Biochemist: The target is an Hpt domain-containing protein from Alphaproteobacteria.

Target sequence: METKAKLRITIDKDLEDIVPGYLENREKDVILLPQAIRENNFDSLKMIGHRMKGSGAGYGFQQISDIGNSIEQAAAIQDLATIRDCLDQLIDYLGKIEVVYE

Starting binder: PLSPEEEEEVRREAREMAEAIAERAKEKLRRKGRDALPEIVAEVLRDLAELYKWMKARIGDPTPEFNDMAFDVLDAVQDEAR

Folding the sequences together gives this model.
């Protein structure tokens, strides 16, 4: 059987209570980012990127931190094209991760 | 059941506990140096998970407020490492 593009993320079982809420907020970012892009709301884009950057790696989601840093930097120079690419990366990442607690 | 005033007291205590988590982590980081950051962040997240349980037991689902506090704690600790 072929497993489609899943990325297993192993996280400390002690964190199992807080990881779902963290990921739920990242799904909200997927909804908020297109809105902020359409509105040229660079302050919101910077804030969303900063939030992702500061938190992802600690949970075990290094790519969320990397994407957040890219969004924050791109928003500071109003580079919407880069932010759109980052949004695509975020959607792809969230769609392929599989969290396992150990 | 808790009154609104009692719930606000729990939320204030939770914020104080979160601040204490951040301060302990920053002190460890100053003492141990930047190379200890991954270990310190892992401890912070475990402490935050306990804070989540403490809040949930007292005021029910704390997720929106907890997410804001957890972000602030992690941000403060990681900023200290820069």
């Amino acid at each position: 059987m072929e497993t489609k593009a899943k990325l297993r993320i192993t996280i400390d079982k002690d964190l199992e209570d807080i990881v779902p809420g963290y990921l739920e907020n990242r799904e909200k970012d997927v909804i908020l980012l297109p809105q902020a892009i359409r509105e040229n709301n660079f302050d919101s884009l910077k804030m969303i990127g900063h939030r992702m950057k500061g938190s992802g790696a600690g949970y075990g989601f290094q790519q969320i931190s990397d994407i957040g840093n890219s969004i924050e930097q791109a928003a500071a120079i109003q580079d919407l094209a880069t932010i759109r690419d980052c949004l695509d990366q975020l959607i792809d990442y969230l769609g392929k991760i599989e969290v396992v607690y150990e | 059941p808790l009154s609104p005033e009692e719930e606000e007291e729990v939320r204030r205590e939770a914020r104080e506990m979160a601040e204490a988590i951040a301060e302990r982590a920053k002190e460890k980081l100053r003492r141990k140096g930047r190379d200890a950051l991954p270990e310190i962040v892992a401890e912070v997240l475990r402490d935050l998970a306990e804070l989540y349980k403490w809040m949930k037991a007292r005021i029910g689902d704390p997720t929106p407020e907890f997410n804001d506090m957890a972000f602030d704690v992690l941000d403060a600790v990681q900023d200290e490492a820069r």

Structural biologist: However plausible they seem, all the structures and binding effects here are computed, not measured.

Biochemist: What should L45I with A70N do to target engagement?

Structural biologist: Probably little, so we keep the starting design. On binder helix 2, I45 packs against target L15, G58 and Y59, as leucine does. On helix 3, N70 hydrogen-bonds to Y59, which alanine only grazes. Binder Q78 and R82 gain contact with target H50, while binder V41 loses G58.

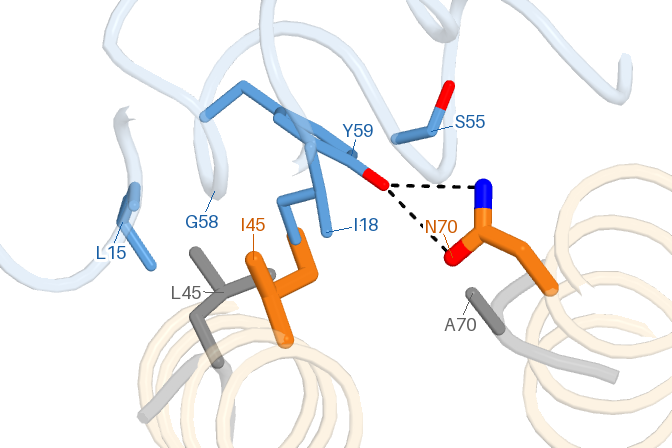
L45I and A70N near target L15, G58 and Y59, with old side chains gray, new ones orange and target residues blue. The close-ups each come from a single predicted structure, whose polar contacts are dashed; the description keeps to bonds found in a majority of the models.

Biochemist: A49L with F71L: tighter, looser or the same?

Structural biologist: Much looser in prediction, with no reliable bound arrangement. Binder A49 sits against target I18, and F71 against target H50 and R51. Leucine might crowd the first site or underfill the second.

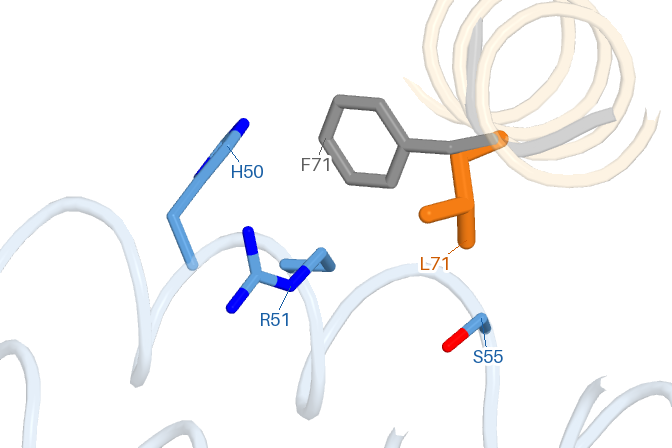
F71L overlaid on the earlier pose, near target H50, R51 and S55.

Biochemist: Summarise the consequence of Y52K, D75K and Q78N.

Structural biologist: Sharply reduced predicted binding, without a convincing complex. The mutations remove a ring lying on target D17 and I18 and a carboxylate hydrogen-bonded to target H50, either of which could matter. Q78 only brushes the target.

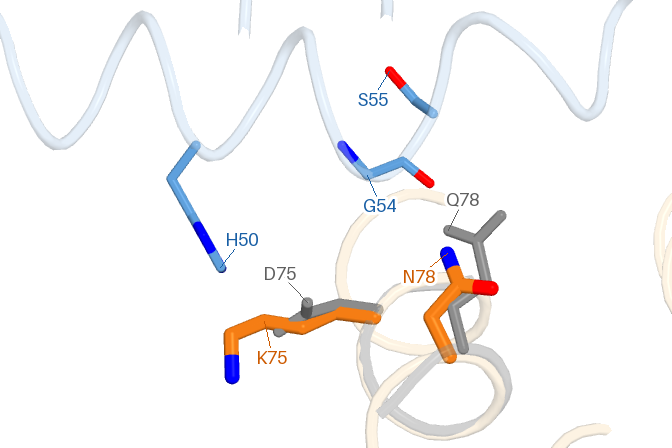
Q78N and D75K overlaid on the earlier pose, near target H50, G54 and S55.

Biochemist: Does A42R with Q78Y bind less well than the starting design?

Structural biologist: No, it is predicted to bind better and becomes the best design so far. Tyrosine packs on target G54, which glutamine scarcely reaches; glycine leaves backbone exposed for a ring to cover. That probably explains the gain, since position 42 makes no lasting contact either way. Binder V41 loses target G58.

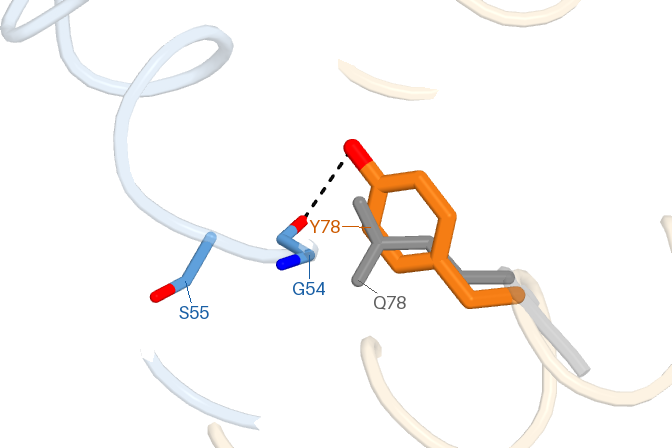
Q78Y near target G54 and S55, with the old binder overlaid on the new pose.

Biochemist: What do Y52K and F71I do to binding?

Structural biologist: They greatly weaken predicted binding, leaving the binder's placement uncertain. Both remove aromatic rings, one from target D17 and I18, the other from target R51. Lysine and isoleucine may be poor substitutes for those flat surfaces.

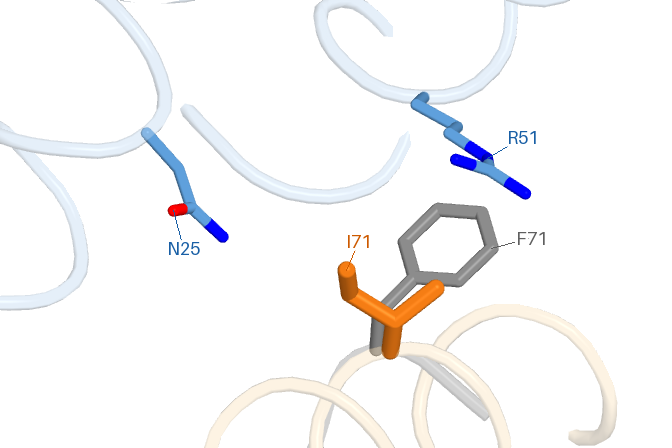
F71I overlaid on the earlier pose, near target N25 and R51.

Biochemist: Do L45E and Y78K bring stronger binding?

Structural biologist: No, modelled binding weakens drastically, and no clear complex emerges. Glutamate would put a charge into the largely nonpolar patch of target L15, G58 and Y59, while lysine gives up the ring on target G54.

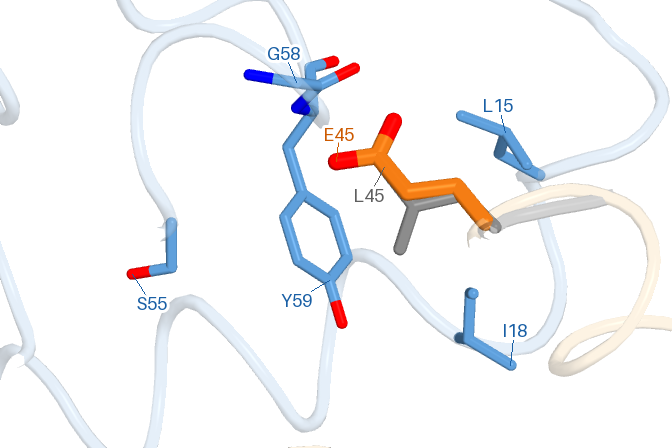
L45E overlaid on the earlier pose, near target L15, G58 and Y59.

Biochemist: Predict target engagement with L45Q, N67S and A70M.

Structural biologist: Probably far weaker, with no dependable docking. Glutamine brings polarity to L45's patch. Serine may be too short to replace N67, which hydrogen-bonds to the target's G21 backbone and touches N25. Methionine's own effect near target Y59 cannot be separated out.

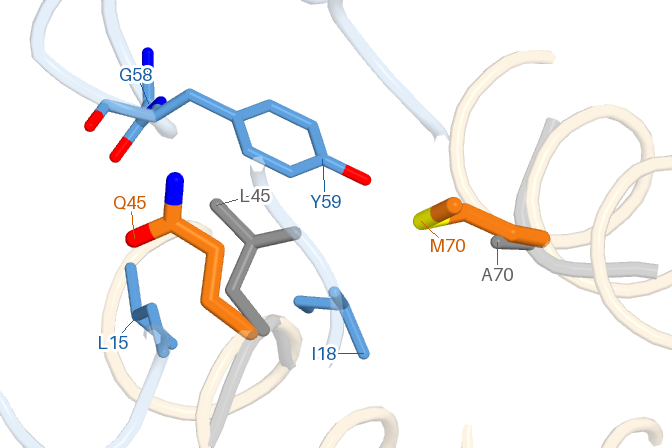
L45Q and A70M overlaid on the earlier pose, near target L15, I18, G58 and Y59.

Biochemist: Your verdict on A49L with R82G?

Structural biologist: Far looser, the prediction says, and the binder finds no definite position. R82, in the terminal loop, hardly meets target H50, so I suspect leucine is too bulky where A49 rests on target I18.

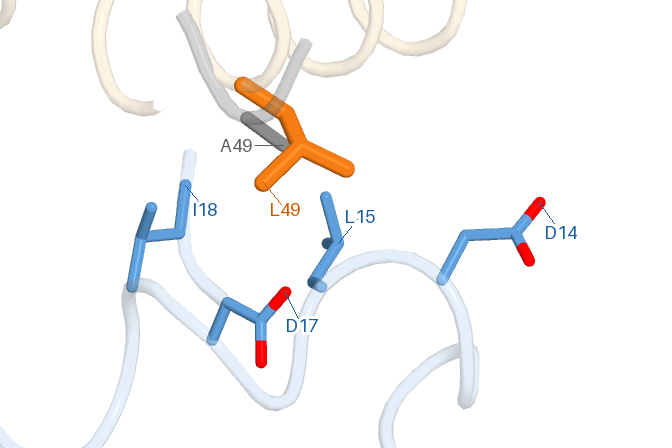
A49L near target D14, L15, D17 and I18.

Biochemist: How would you sum up P62A with Y78R?

Structural biologist: Greatly reduced predicted binding, with no trustworthy complex. Binder P62 has no regular target contact, making loss of the ring on target G54 the likelier cause, although proline could help shape the start of helix 3.

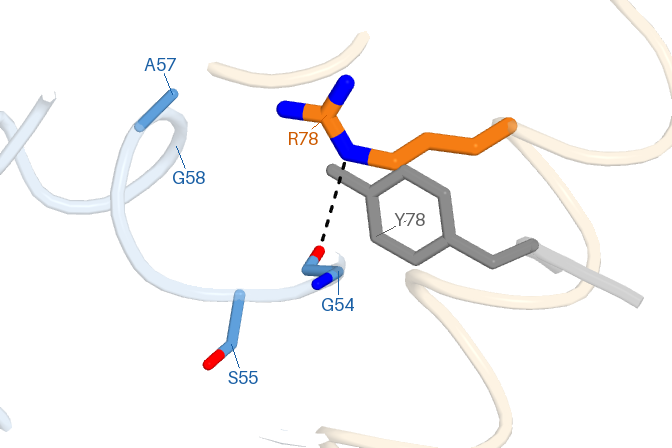
Y78R near target G54, S55, A57 and G58.

Biochemist: Does L2S with D79E bind less well than the best design so far?

Structural biologist: No, predicted binding improves, and both mutations carry forward. Loop position 2 stays clear of the target, and the longer E79 on helix 3 just reaches target H50. These contacts explain little.

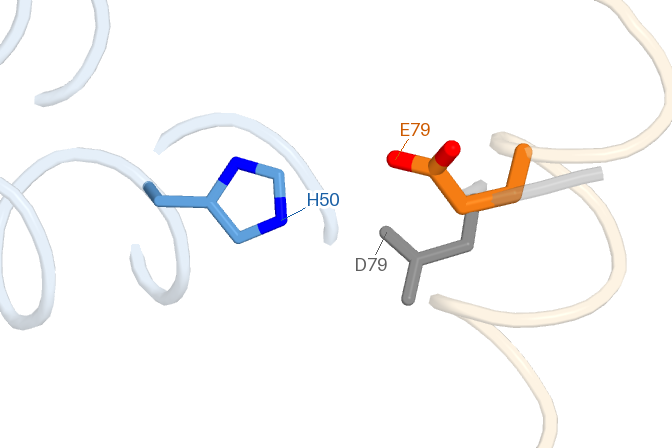
D79E near target H50.

Biochemist: What happens with K53L and D75S?

Structural biologist: Predicted binding weakens severely, without a settled arrangement. Serine probably cannot maintain D75's hydrogen bond to target H50, and leucine removes a positive charge lightly touching target D17.

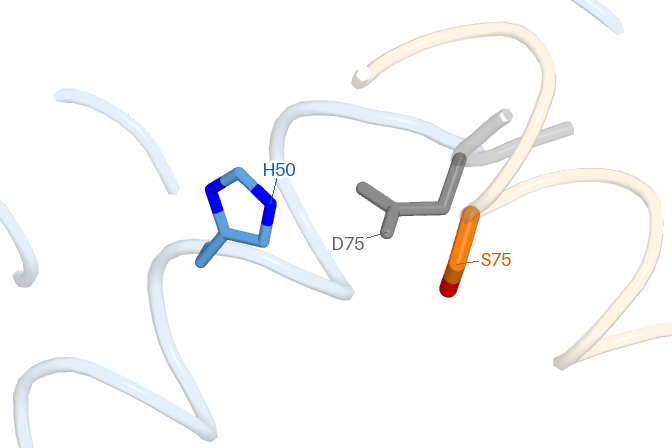
D75S near target H50.

Biochemist: Do R58N, A70M and F71Y strengthen binding?

Structural biologist: Yes, in the model, making this candidate the best design so far. M70 packs against target Y22 and Y59, apparently filling space alanine leaves empty. Y71 keeps a ring on target R51 and adds a hydrogen bond to R26. Binder position 58 makes no persistent contact. Elsewhere, Y78 gains a hydrogen bond to the target's G54 backbone, while N67 loses its G21 bond and N25 contact. No single mutation can claim the improvement.

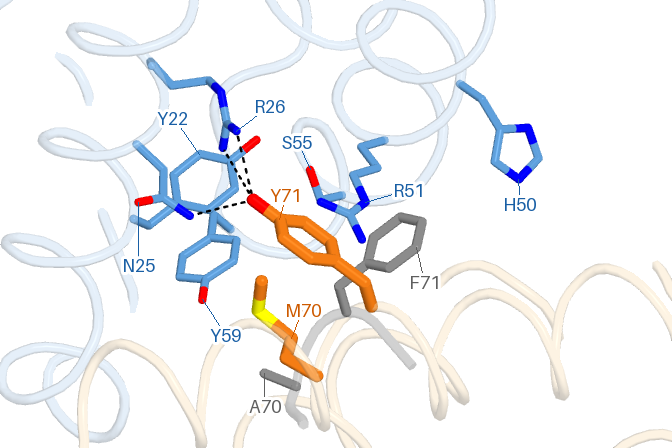
F71Y and A70M near target Y22, R26, R51 and Y59.

Biochemist: What engagement do you expect from D68H with Y78W?

Structural biologist: Probably much weaker. Tryptophan retains the packing and backbone hydrogen bond at target G54, but histidine loses D68's faint contact with target R51. Binder L45 also loses target L15, and M70 loses Y22, so perhaps the larger ring shifts the binder.

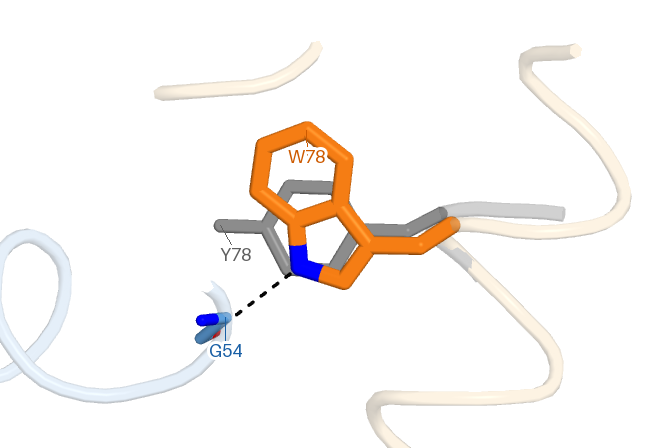
Y78W near target G54.

Biochemist: Y52S, K53L and F66L: tighter, looser or unchanged?

Structural biologist: Predicted to be far looser, with no credible docking. Binder Y52 and F66 both cover target I18, while Y52 and K53 lie against target D17. Shrinking both rings and removing the charge probably strips too much from that patch.

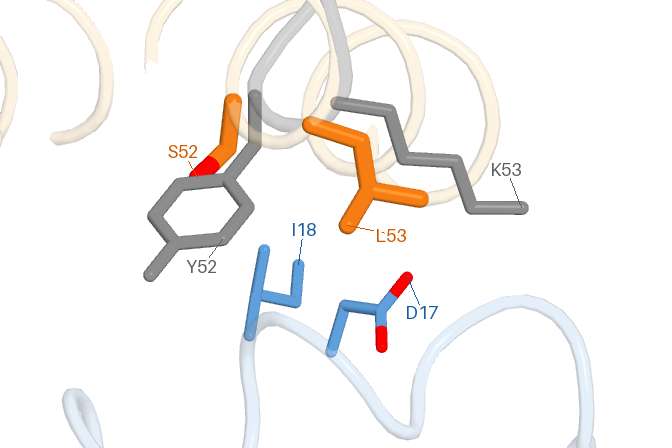
Y52S and K53L overlaid on the earlier pose, near target D17 and I18.

Biochemist: Summarise R46E with A49I.

Structural biologist: Heavily reduced predicted binding, and no well-defined complex. R46 forms a salt bridge with target D12 and packs on D14, both of which should repel glutamate. Isoleucine may also crowd target L15 and I18, where A49 nestles.

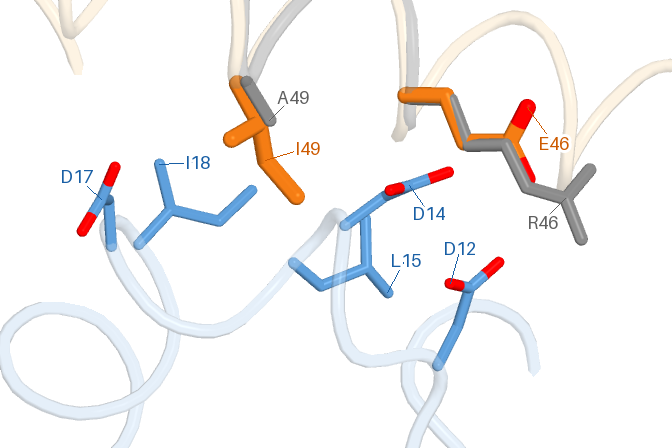
A49I and R46E overlaid on the earlier pose, near target D12, D14, L15 and I18.

Biochemist: Does D35G with M70A bind less well?

Structural biologist: Yes, much less well in prediction. Alanine gives up methionine's packing on target Y22 and barely reaches Y59. That supports a role for methionine, though glycine at noncontacting position 35 could also destabilise binder helix 2.

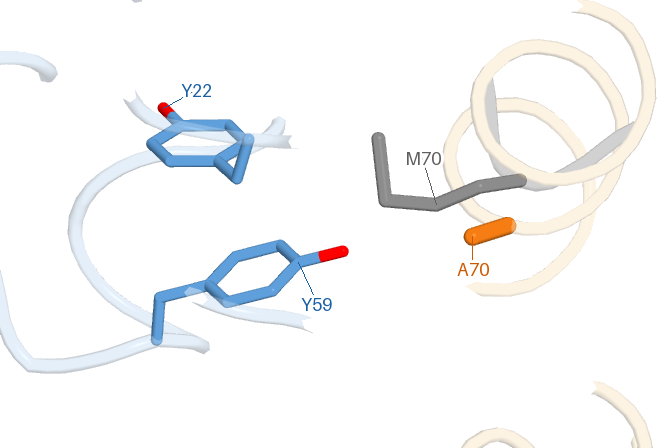
M70A near target Y22 and Y59.

Biochemist: What do E6S and P64E do?

Structural biologist: They strengthen predicted binding, and both are kept. Early in helix 3, E64 forms a salt bridge with target K28, where proline has no steady contact. That is the likely benefit, since position 6 on helix 1 stays off the interface.

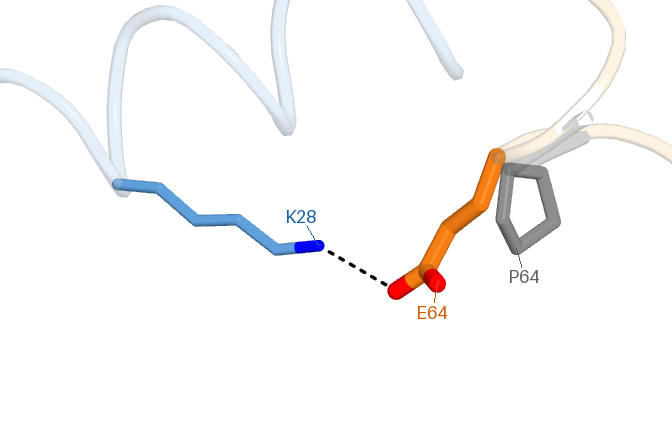
P64E near target K28.

Biochemist: Do R46L and D68A give stronger binding than the best design so far?

Structural biologist: No, predicted binding weakens. Leucine packs on target D14 and L15 but forfeits the salt bridge to D12. Alanine removes the bridge that D68 by now makes with target R51. The added packing apparently cannot repay those losses.

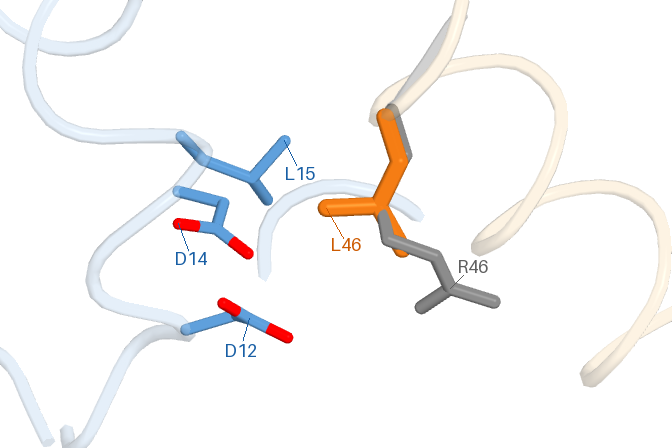
R46L near target D12, D14 and L15.

Biochemist: Which design comes out best overall?

Structural biologist: The candidate carrying L2S, E6S, A42R, R58N, P64E, A70M, F71Y, Q78Y and D79E. It is predicted to bind far better than the start, with a confidently modelled interface.

Final binder: PSSPESEEEVRREAREMAEAIAERAKEKLRRKGRDALPEIVREVLRDLAELYKWMKANIGDPTEEFNDMMYDVLDAVYEEAR

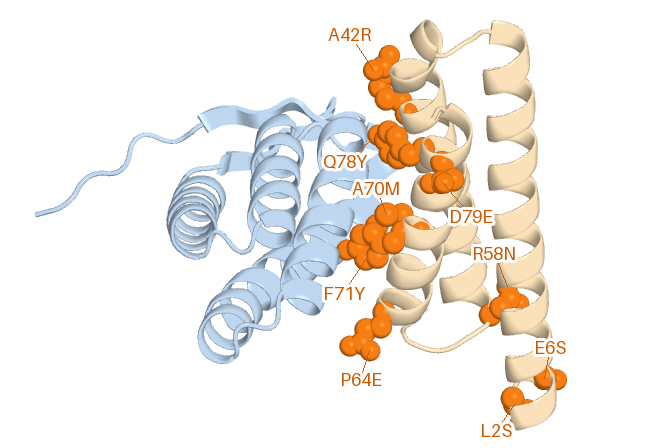
The final complex, with the target pale blue, the binder pale orange and side chains that differ from the start as orange spheres.

Biochemist: What does this target want from a binder?

Structural biologist: The predictions favor nonpolar packing supported by matched charges, though mutations came in groups, so individual roles are inferred. Binder position 45 suits leucine or isoleucine against target G58 and Y59, position 49 a small alanine against L15 and I18, and position 70 methionine against Y22 and Y59. L74 rests on target S55.

Rings are favored at binder Y52 and F66 over target I18, at Y71 against R51 with hydrogen bonds to N25 and R26, and at Y78 over G54. Binder R46, E64 and D68 pair with target D12, K28 and R51 respectively. Binder K53 meets target D17, while N67 hydrogen-bonds to the G21 backbone and D75 to H50.

The predictions argue against polar residues at binder position 45, bulk at 49, shortening M70, losing the aromatic rings, swapping Y78 for tryptophan, and removing or reversing the paired charges.